Designing a minibinder for a DUF3575 domain-containing protein

The target is a DUF3575 domain-containing protein from a Saprospiraceae bacterium.

Target sequence: MNTKHFILFTFLLLFVTPLSSQNMSREIGIRFSGLDDFDFIYKKSADGLKYKRYRIAASSLSLALVEDTRLSFNVSYARGIEKRKSVTDQLKFIYGWEPGINFSLAYANESALGTVGIYLGYVLGFQYDFSDKFYINLETIPTLALSTNYTDEDFGEDVLINAGFNSSSAALTLAYKFSSPARK

Starting binder: MLSEKEKDEIIDMIREVTSRAVFYSPDSGYIPYKDLSPEQKKIVDFITDLVLFLLFGDDFDNL

Modelled complex:
């Protein structure tokens, strides 16, 4: 290789080197699964085909400190993977899986019931991209769960392990799409 | 990339949902953040920060 070819080759390599940062496709949404129930969802992807999912759900939360002390909450946190397959330009089939954890506590009338559990959800649904910035989807997340319960009568003595399958109703998500760098 | 206003709107939405989820009054139902006592606001602020961390992690600065 002579000197002119080496310089040209080196110069061309400079144009094919990747930039130091890449933009991620990011999505923030609200998922509605029932009356007075909703969850926040965050998704990100480097390729637009495989998304990491982050979801926090809350239902039946209350802290009432009137005549009777009452505390009730049910909170879930899940992380997962979602893949998308184009059906049309605006319609995608979505599928994936989503492990999560669940915590609940109910306290009333000097009696308590707690639940701690893990679950594995399977994501199935369709996404409609009605603009460059927004989509809706309709998805179901059937789950297989393993949980344990206590009561304060049996606190520390009777921890029951429960296993179950829960078929899920379809839920609606409204999401906002944007791009931003992978890191600051 | 989200503007600072858009990031603040996300935080405010999460804070308001957290407030209504954590504090409930039988007489008035769910209690919005503005109506909480200062001590209750500290609890909601802590939970809101935890929710933001669990949902976004380090990504929030890069949204």
């Amino acid at each position: 290789m002579n000197t002119k070819h080496f310089i040209l080759f080196t110069f061309l390599l400079l144009f094919v080197t990747p930039l130091s940062s890449q933009n991620m496709s990011r999505e923030i949404g609200i998922r509605f699964s029932g009356l007075d129930d909703f969850d926040f969802i965050y998704k990100k992807s480097a390729d637009g085909l495989k998304y990491k999912r982050y979801r926090i759900a809350a239902s039946s939360l209350s802290l009432a400190l009137v005549e009777d002390t009452r505390l009730s909450f049910n909170v879930s946190y899940a992380r997962g993977i979602e893949k998308r397959k184009s059906v049309t330009d605006q319609l995608k089939f979505i599928y994936g899986w989503e492990p999560g954890i669940n915590f609940s506590l109910a306290y009333a009338n000097e009696s308590a019931l707690g639940t701690v559990g893990i679950y594995l959800g399977y994501v199935l649904g369709f996404q409609y991209d009605f603009s460059d910035k927004f989509y809706i989807n309709l998805e179901t997340i059937p789950t297989l769960a393993l949980s344990t319960n206590y009561t304060d009568e049996d606190f520390g003595e009777d921890v029951l392990i429960n296993a179950g399958f829960n078929s899920s109703s379809a839920a609606l998500t409204l999401a906002y799409k944007f791009s931003s760098p992978a890191r600051k | 990339m989200l503007s600072e206003k858009e990031k603040d709107e996300i935080i405010d939405m999460i804070r308001e949902v957290t407030s209504r989820a954590v504090f409930y009054s039988p007489d008035s139902g769910y209690i919005p953040y503005k109506d909480l006592s200062p001590e209750q606001k500290k609890i909601v602020d802590f939970i809101t920060d935890l929710v933001l961390f669990l949902l976004f992690g380090d990504d929030f600065d890069n949204l």

All structures and binding effects described here, however plausible, are computed rather than measured.

Q: The starting binder is the first reference, the best design so far. Its L54, in helix 2, rests against target I56 and Y77, with a backbone hydrogen bond to Y77. What does L54->M do?

A: The mutant is predicted to bind about as well, and the reference stays. Methionine keeps the same contacts, probably because it is also nonpolar and similar in size.

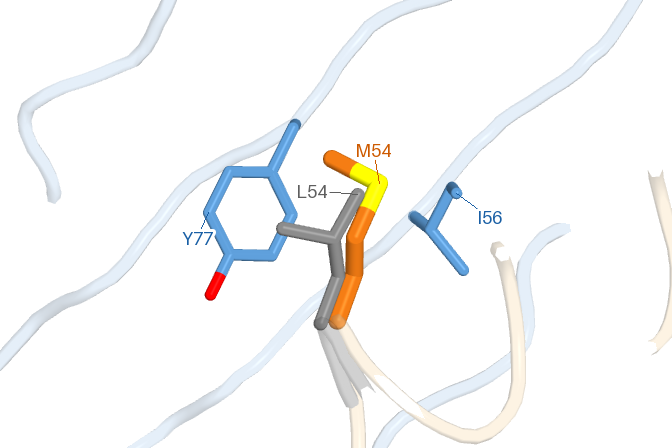
L54->M is shown with the old side chain gray, the new one orange, and target I56 and Y77 blue. The close-ups each come from a single predicted structure, whose polar contacts are dashed; the description keeps to bonds found in a majority of the models.

Q: Binder Y30 lies in a loop and has no consistent contact with the target. How does Y30->H fare?

A: Predicted binding is essentially unchanged, and Y30 stays. Histidine finds no lasting partner either, which likely explains the indifference, although binder N62 loses touch with target R183.

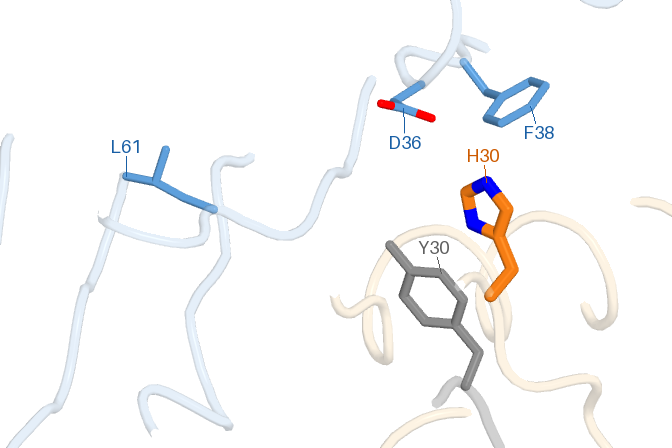
Y30->H is shown with target D36, F38 and L61.

Q: L63, the binder's last residue, lies against target Y42 and F178. What follows from L63->A?

A: This mutant is predicted to bind far worse. It cannot be placed reliably on the target, so its contacts are unknown. Alanine is probably too short to cover those aromatic rings.

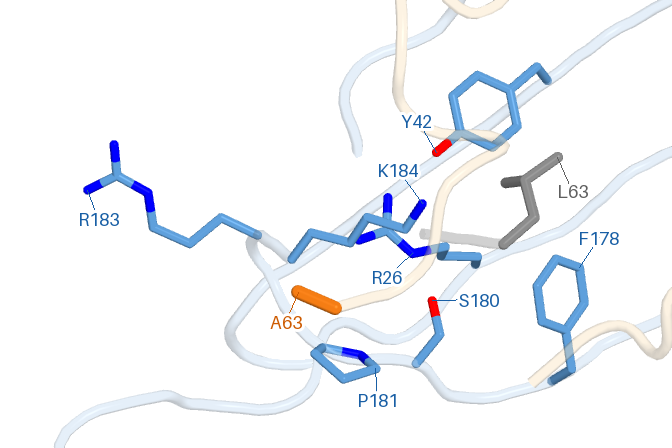
L63->A is overlaid on the reference pose, with target Y42 and F178.

Q: Binder L54 touches target I56 and Y77. What happens with L54->R?

A: Binding is predicted to be much worse, and no dependable bound arrangement emerges. A likely cause is the cost of burying a charge against a largely nonpolar patch.

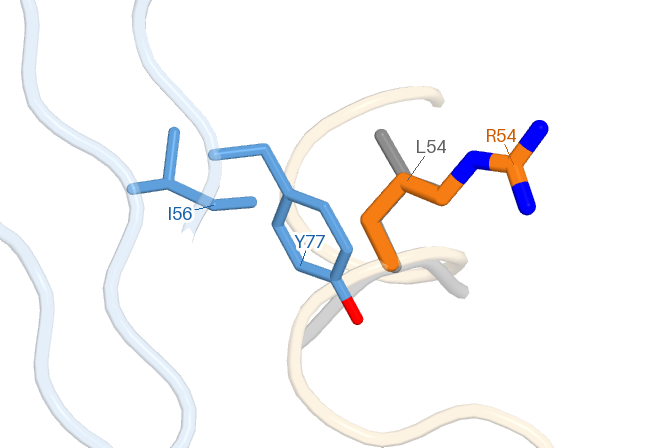
L54->R appears with target I56 and Y77.

Q: Binder F56, in helix 2, meets target I28 and Y42. How does F56->I compare?

A: It is predicted to bind about equally, so F56 stays. Isoleucine retains only Y42, and the binder shifts: its I10 reaches target I28, its V22 meets target L61, and its Y30 hydrogen-bonds to the backbone of target L35, while its M13 leaves target F40. The gains may offset the losses.

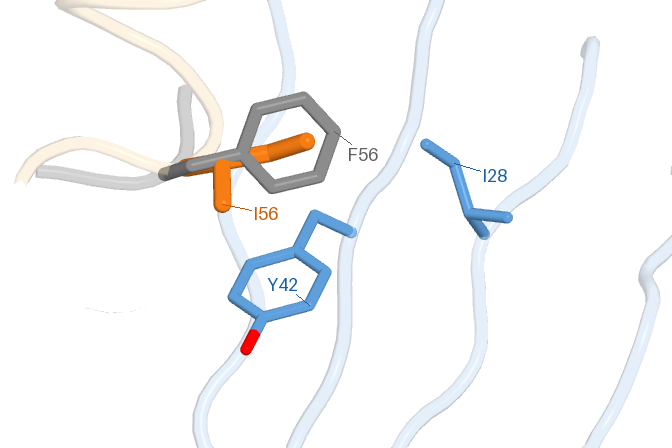
F56->I is shown with target I28 and Y42.

Q: Binder I10, in helix 1, only grazes target I28. What does I10->L do?

A: The mutant is predicted to bind better and becomes the reference. Leucine settles against I28, although binder M13 loses contact with target F40. Leucine branches farther from the backbone than isoleucine, which may put the same bulk where I28 can meet it.

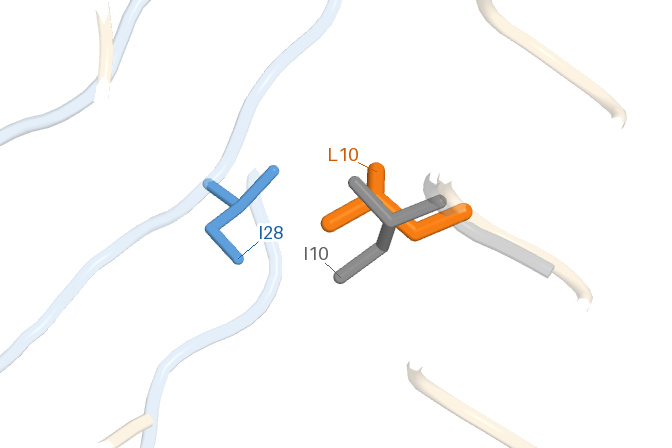
I10->L appears with target I28.

Q: Binder M1 touches target S180 and shares a backbone-to-backbone hydrogen bond with target S179. What comes of M1->L?

A: The prediction is for worse binding, so M1 stays. Leucine preserves these interactions and adds target P181, so the contacts do not explain the decline.

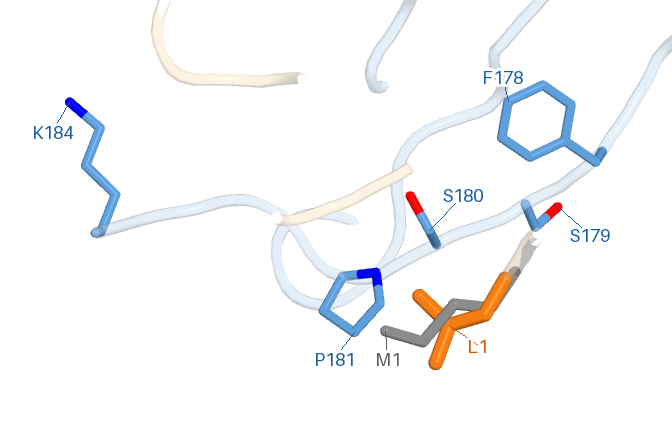
M1->L is shown with target S179, S180 and P181.

Q: Binder L55, in helix 2, sits among target F40, I41, Y42, Y54 and I56. How does L55->A fare?

A: It is predicted to bind far worse, with no trustworthy placement on the target. Trimming the side chain to a methyl group probably leaves a gap in this hydrophobic cluster.

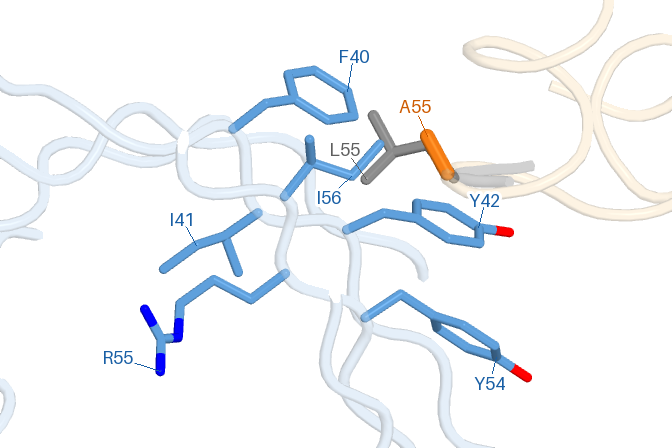
L55->A appears with target F40, I41, Y42, Y54 and I56.

Q: Binder L54 contacts target I56 and Y77, and its backbone hydrogen-bonds to Y77. What about L54->Q?

A: This mutant is predicted to bind worse and is dropped. Glutamine still touches Y77 but loses I56 and the hydrogen bond, while binder V22 gains target L63. Together with methionine and arginine, it suggests that this site prefers nonpolar side chains and tolerates charge least.

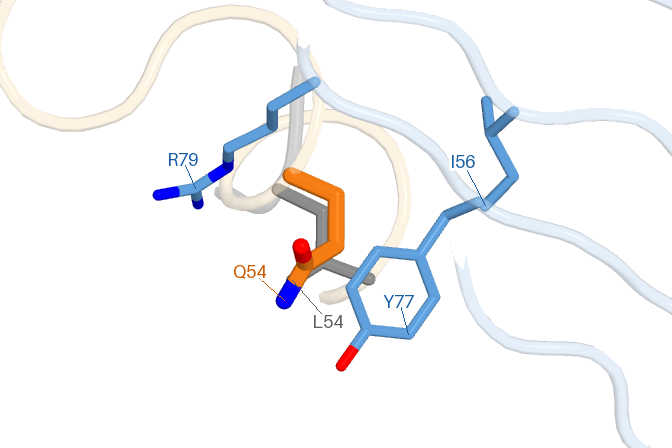
L54->Q is shown with target I56, Y77 and R79.

Q: L2, in the binder's opening loop, leans on target Y176 and F178. What does L2->V do?

A: Much worse binding is predicted, and the bound position is uncertain. Valine is still hydrophobic, but may be too short to reach these rings.

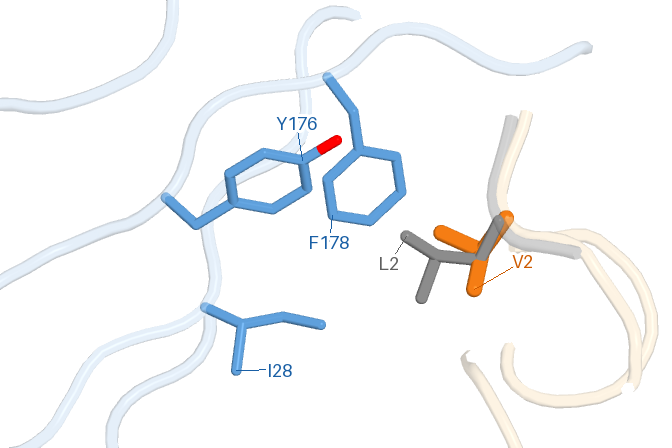
L2->V appears with target I28, Y176 and F178.

Q: Binder F56 lies against target I28 and Y42. What happens with F56->Y?

A: The mutant is predicted to bind far worse, with no reliable complex to inspect. Since isoleucine is tolerated here, an aromatic ring seems optional, whereas tyrosine's added hydroxyl may crowd the site or be buried without a partner.

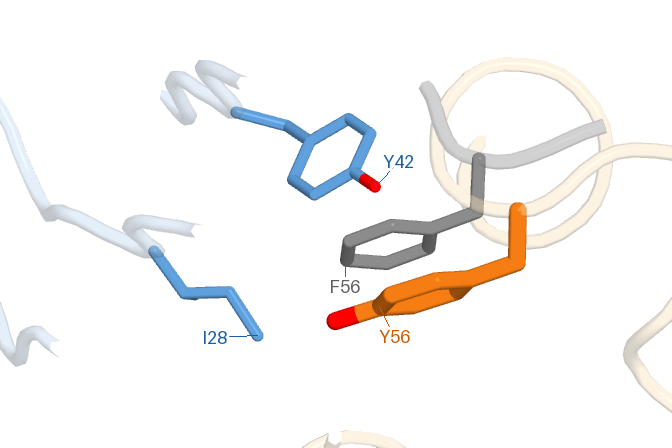
F56->Y is overlaid on the reference pose, with target I28 and Y42.

Q: Binder L55 touches target F40, I41, Y42, Y54 and I56. How does L55->Y compare?

A: Predicted binding is far worse, and the mutant's placement is unresolved. A large, rigid ring with a polar tip probably fits this cluster poorly. Given the alanine result, the site seems sensitive to size in both directions.

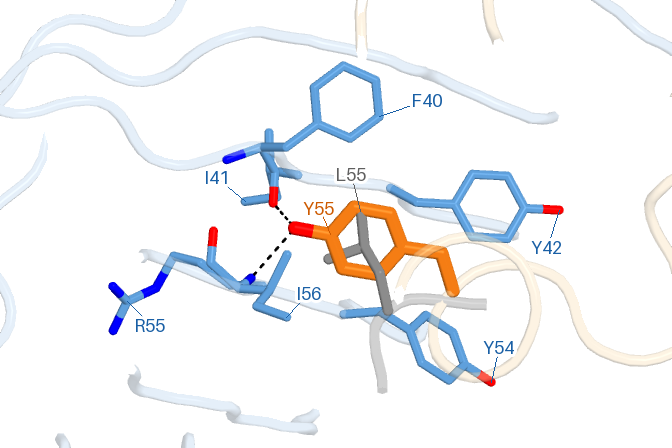
L55->Y is shown with target F40, I41, Y42, Y54 and I56.

Q: In the reference, binder A21 in helix 1 touches target F38. What follows from A21->W?

A: This mutant is predicted to bind better, so the substitution joins I10->L in the reference. Tryptophan keeps F38 and extends to target A58 and V75. Covering more nonpolar surface likely outweighs the contact lost between binder L55 and target Y42.

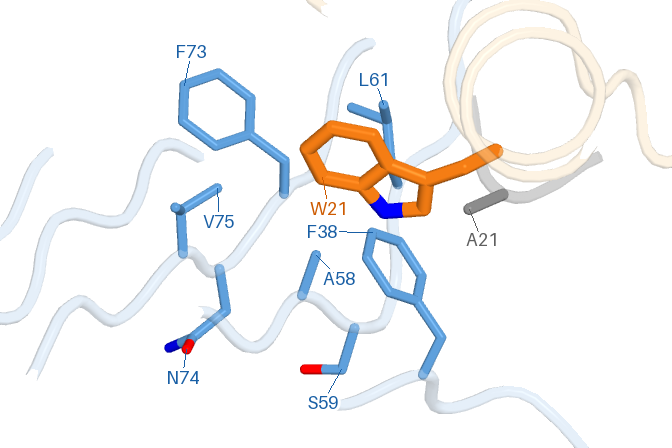
A21->W appears with target F38, A58 and V75.

Q: Binder L55 now contacts target F40, I41, R55 and I56. What does L55->M do?

A: It is predicted to bind worse, and leucine stays. Methionine holds F40, I41 and I56 but loses target R55. Elsewhere, binder L54 gains target I56 and binder L2 loses target Y176. Methionine's similar size may make it less harmful than alanine or tyrosine, while leucine's branched shape seems to fit best.

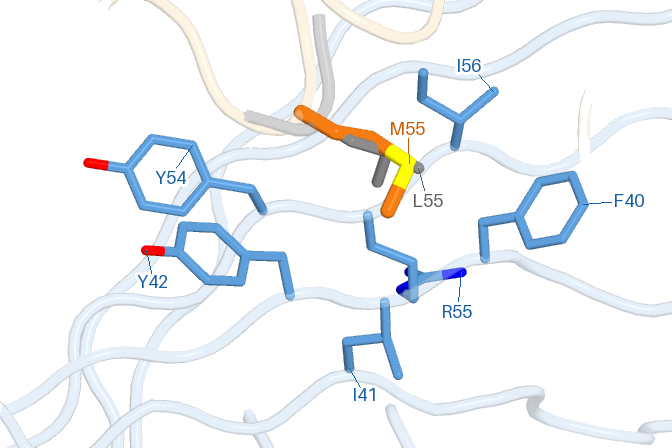
L55->M is shown with target F40, I41, R55 and I56.

Q: Binder T18, in helix 1, makes no persistent contact with the target. How does T18->I fare?

A: Better binding is predicted, making this mutant the reference. Isoleucine meets target F38. Binder W21 also gains a hydrogen bond to target D37, and binder D59 rests against target K44, while binder L2 and M13 lose target Y176 and I30, respectively. A larger, nonpolar side chain probably suits the F38 ring better than threonine with its hydroxyl.

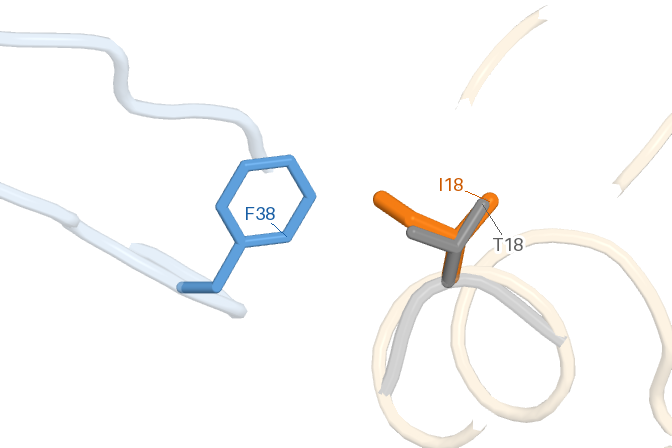
T18->I appears with target F38, with the earlier binder overlaid on the new pose.

The best design overall carries I10->L, A21->W and T18->I. It is predicted to bind far better than the starting binder, and its interface is modelled with confidence.

Final binder: MLSEKEKDELIDMIREVISRWVFYSPDSGYIPYKDLSPEQKKIVDFITDLVLFLLFGDDFDNL

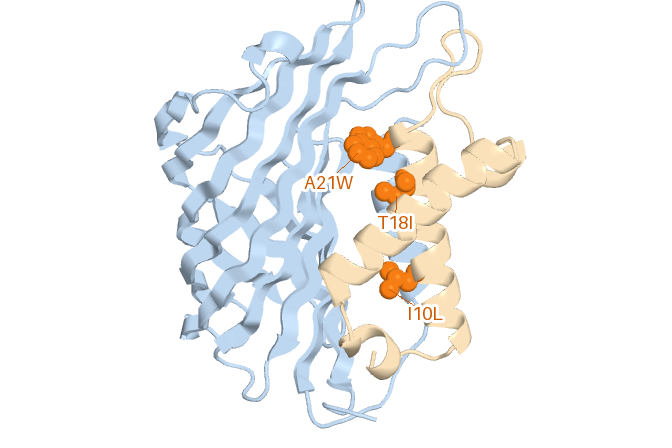
The final complex shows the target in pale blue, the binder in pale orange and the substituted side chains as orange spheres.

The predictions favor a binder that covers this target's hydrophobic patches with closely fitted side chains. In binder helix 1, that means leucine at 10 against target I28, isoleucine at 18 against target F38, and tryptophan at 21 across target F38, A58 and V75. In helix 2, position 55 does best with leucine, while 54 accepts leucine or methionine and 56 accepts phenylalanine or isoleucine. Near the binder's ends, leucines at 2 and 63 are favored against target F178, as is methionine at 1. Binder D59 forms modelled salt bridges with target R26 and K44, though no mutant tests their worth.

The predictions argue against shortening binder positions 2, 55 or 63, placing a polar or charged side chain at 54, and putting tyrosine at 55 or 56.